The surface this nanobody covers lies on a Bacteroidota peptidase, where strands bearing leucine, phenylalanine and glutamate sit beside a largely polar helix. Every outcome below, like every structure, is a computer model's reading of the interface, and none has been measured in a laboratory.

Target sequence: MGTSLWKVTALRDNSKLKKGMSAEIFQANSVNKPSQRVICENLNSKYGTSISEGSCGLTNFDIIKLS

Starting nanobody: EVQLQASGGGLVQAGGSLRLSCAASGRTSSIIIMAWFRQAPGKEREFVTAIIFEFDHTSYTDSVKGRFTISRDNAKNTVYLEMNSLKPEDTAVYYCATRTSLKYNTIYAARPYDYWGQGTQVTVSS

The two are predicted to dock like this:
């Protein structure tokens, strides 16, 4: 079981989500890309924002596996 | 059971440079992430940078990217923060922190970090 590391980058504005916002997210014991909830939580943590989970649908992001 | 000692702060003019050190001791083999956070007066502690040991991967908050560099020395128990092109808004107490667990997905929030150093003051005058 391994850790995977991902980078997500917002492709467009959507409500409080702003194009260019990005986060590096690791997933313990998973090889799957981050979920919508996890992306939202990471962006809010990094930027100090209150982006709603509904604004963070996966089609709004470029999602790259780094490891 | 991890102890962290942060050092290297000081007073510097805008545009200047400082190098912070964070030395870890104790059960250092359990450390998986080392990070720097900072706290300016009246503000919450904020993420600055981290190094994830498994991947030798570094991450930076946007406002310091290109100006700050986190690195490890050969001993792997000390990380450094080289801070260049310092600005008055970089003024803060800088804290090093470690994680020994991957329970939470985020590197940016302070809560998942289990061990914290005492902090070292960085003051950038205009």
């Amino acid at each position: 079981m391994g850790t995977s590391l991902w980078k997500v980058t917002a492709l467009r504005d959507n409500s409080k989500l702003k194009k260019g916002m990005s986060a590096e997210i690791f997933q313990a014991n998973s090889v799957n890309k981050p979920s919508q909830r996890v992306i939202c939580e990471n962006l809010n943590s990094k930027y100090g924002t209150s982006i709603s989970e509904g604004s963070c649908g996966l089609t709004n992001f470029d999602i790259i596996k780094l490891s | 059971e991890v102890q962290l000692q942060a050092s290297g702060g000081g007073l510097v003019q805008a545009g200047g440079s400082l190098r912070l050190s964070c030395a870890a001791s104790g059960r250092t083999s359990s450390i998986i992430i080392m990070a720097w956070f900072r706290q300016a007066p009246g503000k919450e502690r904020e993420f600055v940078t981290a190094i994830i040991f498994e991947f030798d991967h570094t991450s930076y908050t946007d406002s310091v990217k290109g100006r700050f560099t986190i690195s490890r020395d050969n001993a792997k128990n000390t990380v450094y923060l080289e801070m260049n092109s310092l600005k008055p808004e970089d003024t803060a107490v800088y804290y090093c922190a470690t994680r020994t667990s991957l329970k939470y997905n985020t590197i940016y929030a302070a809560r998942p970090y289990d061990y914290w150093g005492q902090g070292t003051q960085v003051t950038v005058s205009s």

Each chain is numbered sequentially, without an antibody numbering scheme. Mutations are always in the nanobody, and each variant is built on and compared with the template, the best design so far.

What happens when CDR2 receives F55G and H57S?

Prediction: The variant scores far below the template. The F55 ring lies against target T3, L5 and S67, and glycine keeps none of these contacts. Serine at 57 gives up target E24 and only grazes L5. Shrinking both side chains probably leaves this part of the strands uncovered.

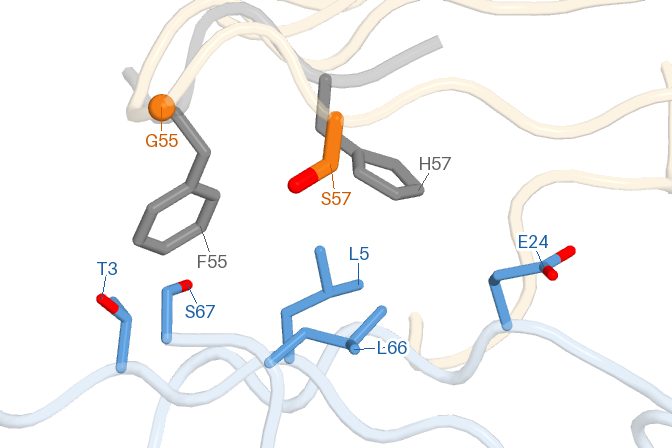
H57S and F55G near target T3, L5, E24, L66 and S67, with old side chains in gray, new ones in orange and target residues in blue. Dashes in these pictures mark polar contacts in a single prediction; the discussion ignores those that don't recur across predictions.

How does M34A in CDR1 fare alongside Y104G and A110P in CDR3?

Prediction: The modelled interface improves, and this variant becomes the template. Positions 34 and 110 make no lasting target contact, and 104 only brushes target F26 before and after. Binder N105 trades a hydrogen bond to target Q27 for a backbone one to N42. Glycine and proline may help shape the loop, but direct contacts do not explain the gain.

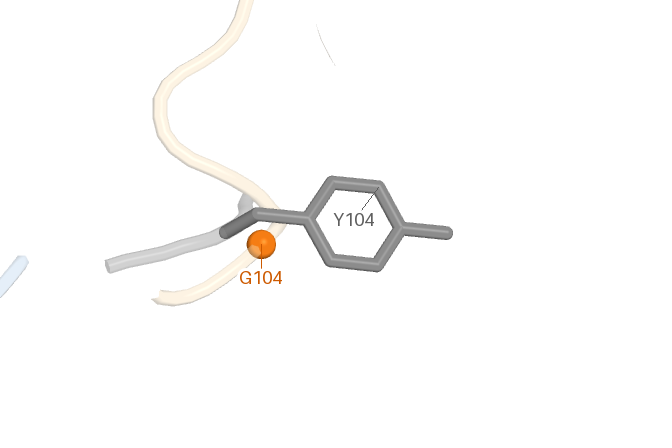
Y104G, with no target residue close enough to be drawn.

What is the effect of L102N, G104M and T106Y in CDR3?

Prediction: The effect is strongly negative. L102 touches target T3, F26 and A28, whereas the polar asparagine keeps only A28. Tyrosine at 106 rests against target N42 without threonine's hydrogen bond, and M104 stays peripheral. Losing both nonpolar cover and a bond to the helix is a plausible cause.

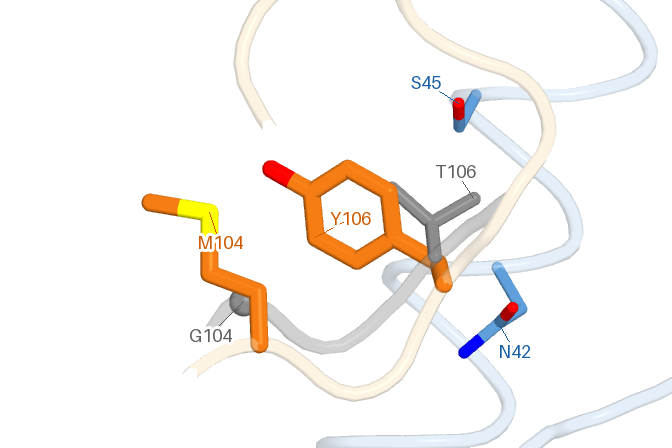
T106Y and G104M, with target N42 and S45.

What do F53Y and E54I do in CDR2?

Prediction: The pair is predicted to be beneficial and is carried forward in a new template. Glutamate at 54 hardly reaches target T3, while isoleucine settles against it, and binder N105 regains its bond to target Q27. Neither ring at 53 engages the target. An uncharged side chain may suit position 54 better, though it is not tested alone.

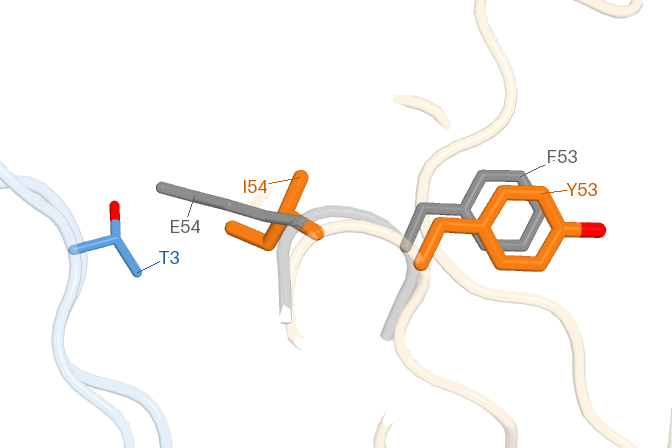
E54I and F53Y, with target T3.

How does the template respond to F55S, L102V and G104L?

Prediction: The modelled interface deteriorates sharply. Serine at 55 merely skims target S67, where phenylalanine spans T3, S4, L5 and S67. Valine at 102 meets target A28 instead of T3 and F26, and L104 finds no partner. The smaller residues at 55 and 102 seem unable to fill the same space.

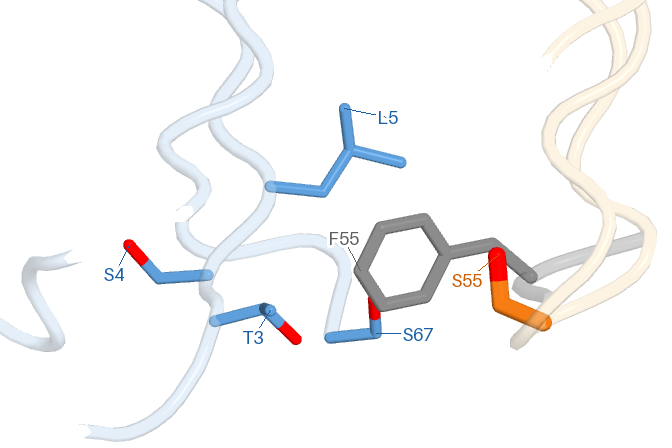
F55S, with target T3, S4, L5 and S67.

What comes of combining H57F, S59T and Y108F?

Prediction: The combination is predicted to impair binding severely. F57 adds contact with target L66 but loses histidine's hydrogen bond to E24, while T59 preserves serine's bond to that glutamate. F108 still meets target A23, S45 and K46, but has no hydroxyl for the E24 backbone. The lost polar contacts around E24 are the likely cost.

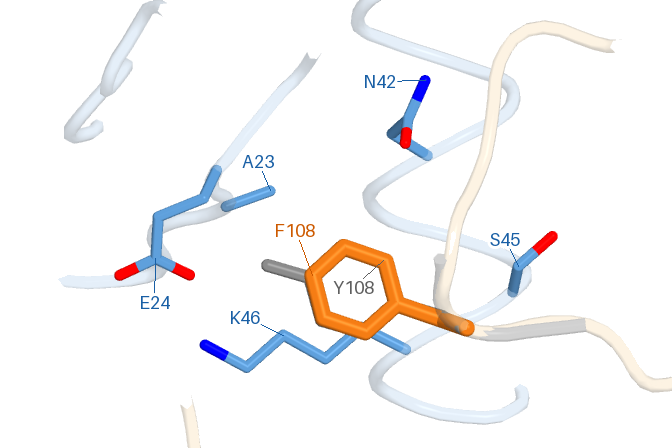
Y108F, with target A23, E24, N42, S45 and K46.

Where do L102I and Y108G leave the design?

Prediction: It scores far below the template, and the model cannot place the nanobody reliably, so no new contacts can be described. In the template, L102 covers target T3 and F26, and Y108 bridges strand and helix. Removing the tyrosine side chain is the more drastic change, but the isoleucine may also contribute.

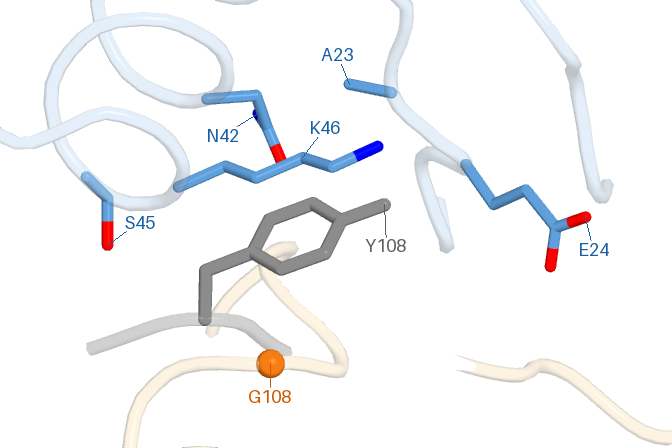
Y108G, with target A23, E24, N42, S45 and K46.

What follows from Y53F, G104K and P110S?

Prediction: The set is predicted to be neutral, and the template stays. Positions 53 and 110 remain clear of the target, and lysine at 104, like glycine, only grazes target F26. Binder N105 loses its backbone bond to target N42 at no evident cost. These positions appear to allow some variety.

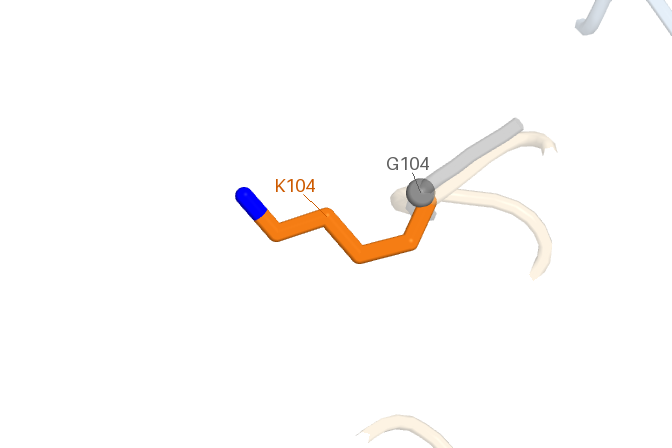
G104K, with no target residue near enough to show.

How do I54N, L102F and Y108W perform together?

Prediction: They are predicted to be highly deleterious. N54 lets go of target T3, while F102 retains T3 and F26. W108 keeps tyrosine's neighbors but hydrogen-bonds to target N42 instead of the E24 backbone. Binder N105 loses its bonds to target Q27 and N42, suggesting that the larger rings unsettle CDR3.

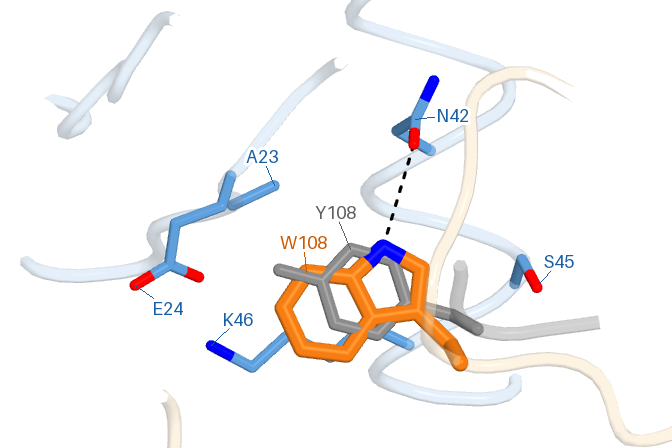
Y108W, with target A23, E24, N42, S45 and K46.

What about F55Y with T106I and Y108V?

Prediction: The variant falls far below the template. Y55 adds hydrogen bonds to target T3, S4 and S67. However, I106 exchanges the bond to target N42 for contact with E41, and V108 loses target A23 and the E24 backbone. The CDR3 losses may outweigh the new bonds, so tyrosine at 55 cannot be judged separately.

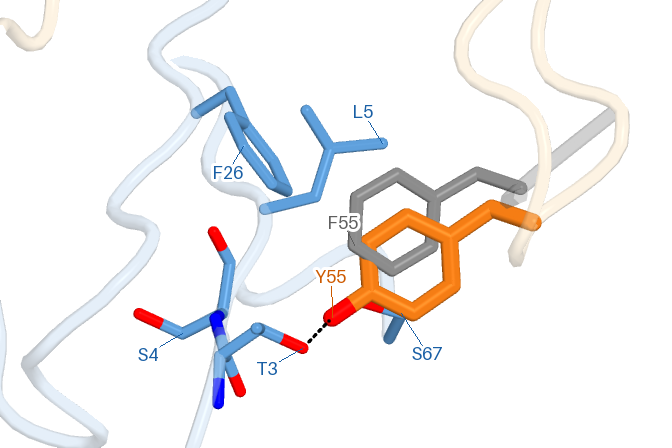
F55Y, with target T3, S4, L5, F26 and S67.

What changes with R99M and P112Q in CDR3?

Prediction: The pair is predicted to improve binding, and the template now includes both. Arginine at 99 just brushes target F26, and neither new residue holds a target contact. Yet binder I52, I54 and F55 all gain contact with F26 as binder I107 loses it. The benefit may be indirect, with nonpolar CDR2 side chains closing around the target's ring.

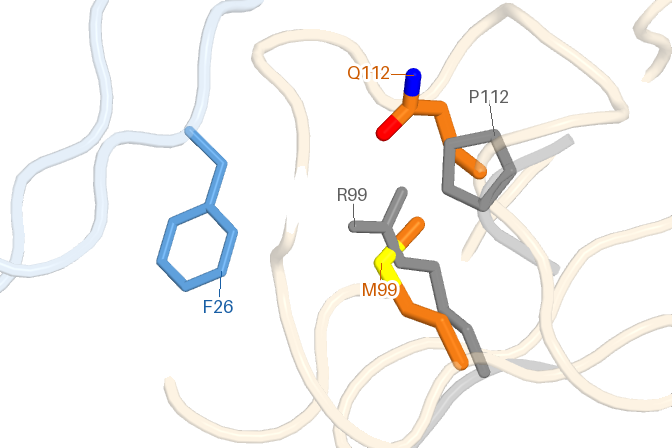
R99M and P112Q, with target F26.

How does the interface take H57W, S59D and Y108F?

Prediction: It deteriorates greatly in the model. W57 leaves target E24 and gains L66, and F108 lacks tyrosine's bond to the E24 backbone. D59 bonds to that backbone and forms a salt bridge with target K46, but framework D62 loses its own bridge to K46. Placing an aspartate beside the negative E24 probably adds repulsion.

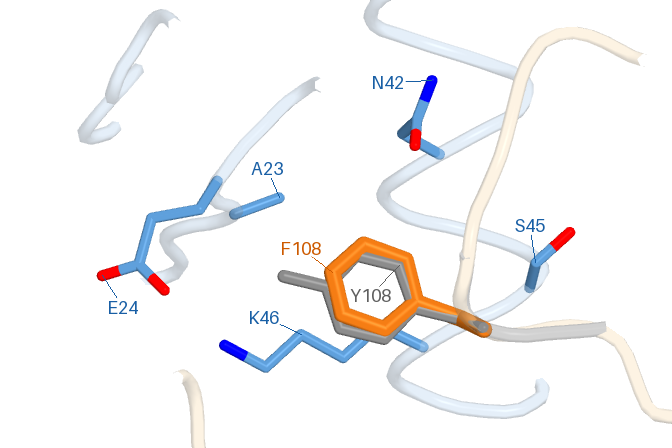
Y108F, shown with target A23, E24, N42, S45 and K46.

What is the result of I54Q and H57N in CDR2?

Prediction: The variant scores about level with the template, which is retained. Q54 replaces isoleucine's contact with target F26 by a hydrogen bond to T3. N57 keeps target L5 and releases E24, against which binder S59 now rests. These exchanges may balance, and they suggest that neither isoleucine nor histidine is indispensable here.

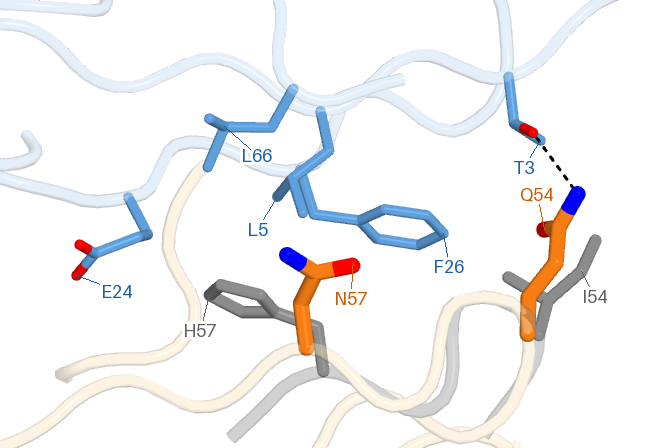
H57N and I54Q, with target T3, L5, E24, F26 and L66.

How does a variant with I54M, N105S and Y108R compare?

Prediction: It scores much lower than the template. M54 touches target T3 rather than F26, and S105 reproduces asparagine's contacts with target V38, E41 and N42. R108 loses most of tyrosine's contacts and brings a positive charge next to target K46, while binder D62 parts from target K46 and Y47. The arginine is the likeliest cause.

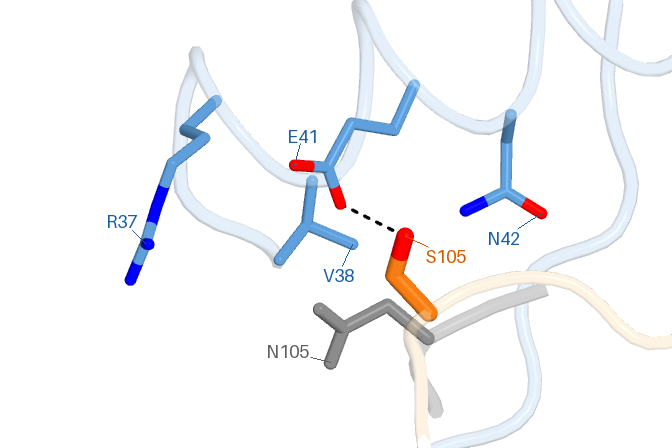
N105S, with target R37, V38, E41 and N42.

What do F55M and Y108V bring?

Prediction: The predicted effect is large and negative. Methionine preserves most of the contacts at 55, missing only target S67. Valine at 108 keeps target S45 and K46 but loses A23, N42 and the E24 backbone bond. Binder N105 and R111 also release target E41, so a short residue at 108 may loosen CDR3 along the helix.

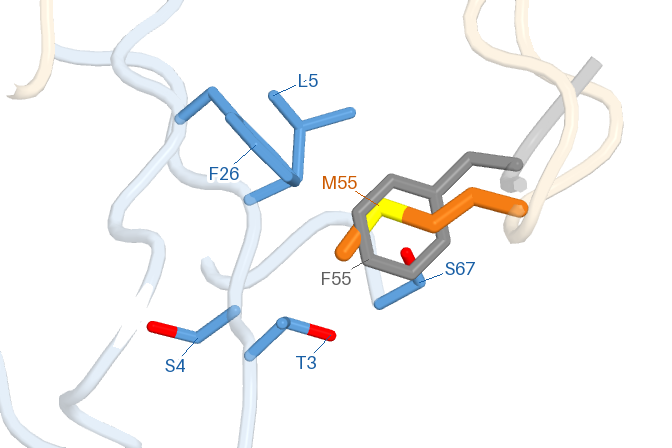
F55M, with target T3, S4, L5, F26 and S67.

What happens with F55V and S59Y?

Prediction: The pair is predicted to be strongly deleterious. Valine holds none of phenylalanine's contacts with target T3, S4, L5, F26 and S67. Y59 leans on target L5 and E24 but lacks serine's hydrogen bond to E24. Nonpolar character alone seems insufficient at 55 if the side chain lacks reach.

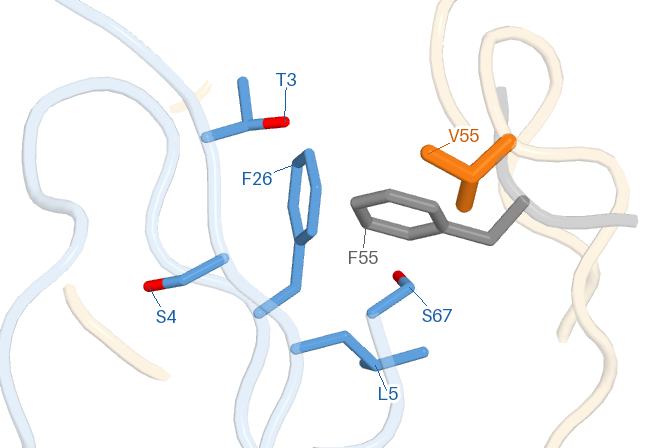
F55V, with target T3, S4, L5, F26 and S67.

How do I33R in CDR1 and H57Q in CDR2 play out?

Prediction: The modelled interface deteriorates badly. Isoleucine at 33 sits against target F26, which arginine scarcely touches. Q57 keeps target L5 and loses E24, and binder R111 loses its salt bridge to target E41. Since asparagine at 57 shows the same contact pattern in a neutral variant, suspicion falls on the charge introduced at 33.

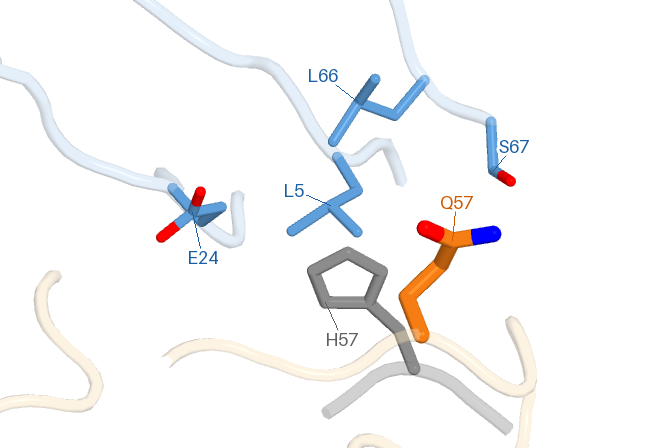
H57Q, with target L5, E24, L66 and S67.

What is the outcome of I54L, S59F and R111P?

Prediction: The variant scores below the template. L54 loses target F26 and only skims T3. F59 meets target L5 and E24 without serine's hydrogen bond, and proline at 111 removes the salt bridge to target E41. Binder F55 also slips off target T3, S4 and L5, so several losses may share the blame.

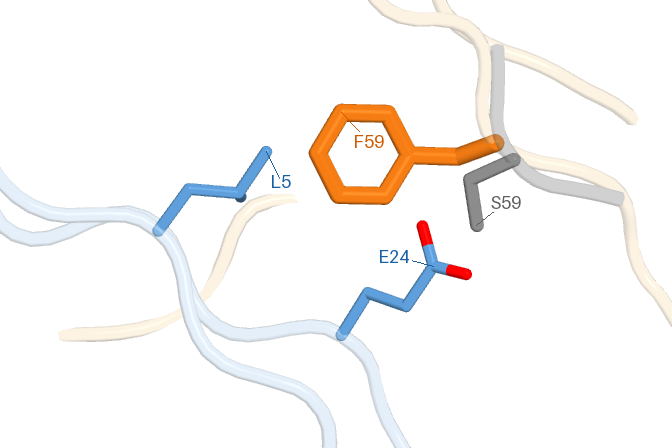
S59F, with target L5 and E24.

What do M99R and G104R do in CDR3?

Prediction: They are predicted to impair binding greatly. The restored R99 contacts target F26, which methionine does not, and R104 only grazes it. Binder N105 and I107 gain contact with F26, while I52, I54 and F55 all lose it. This reverses the shift seen with R99M and P112Q, suggesting that arginine at 99 competes with CDR2 for the ring, though R104 may add to the loss.

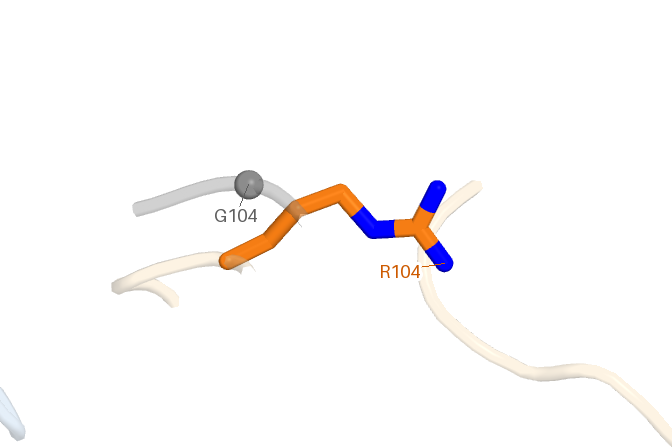
G104R, with no target residue within drawing range.

The best design overall is the template carrying M34A, F53Y, E54I, R99M, Y104G, A110P and P112Q. It scores far above the starting nanobody, and its interface is modelled with confidence.

Final nanobody: EVQLQASGGGLVQAGGSLRLSCAASGRTSSIIIAAWFRQAPGKEREFVTAIIYIFDHTSYTDSVKGRFTISRDNAKNTVYLEMNSLKPEDTAVYYCATMTSLKGNTIYAPRQYDYWGQGTQVTVSS

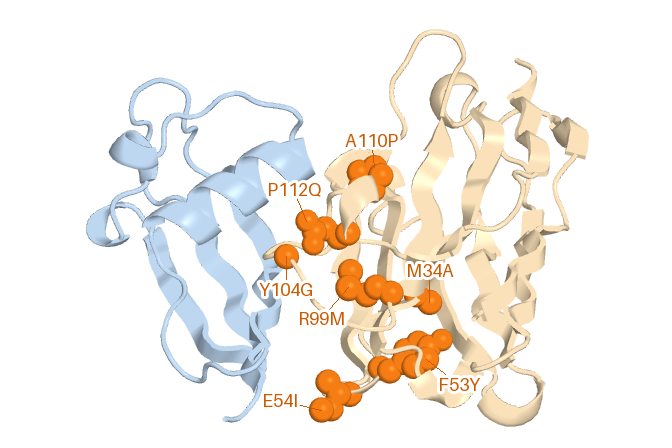
The whole final complex, with the target in pale blue, the binder in pale orange and the side chains that differ from the start as orange spheres.

What does this target want from a binder?

On the strands, the predictions favor nonpolar cover for target F26, supplied by binder I33, I52, I54, F55 and L102, with the broad F55 ring also spanning target T3, S4, L5 and S67. Beside target E24, they favor serine at 59 as a small hydrogen-bond donor and histidine at 57. Asparagine at 57 is tolerated together with glutamine at 54.

Between strand and helix, they favor tyrosine at 108, whose ring meets target A23, N42, S45 and K46 while its hydroxyl can reach the E24 backbone. Every variant that replaces Y108, F55 or L102 scores far lower, although each carries other mutations too. Along the helix, the favored partners are polar: binder N105 and T106 hydrogen-bond to target E41 and N42, while binder R111 and D62 form salt bridges with target E41 and K46, respectively.

The predictions argue against small residues at 55 or 108, bulky rings at 57 or 59, arginine near target F26, and like charges beside target E24 or K46. They favor keeping the central contacts intact and adjusting the residues around them, where most of the retained mutations lie without directly engaging the target.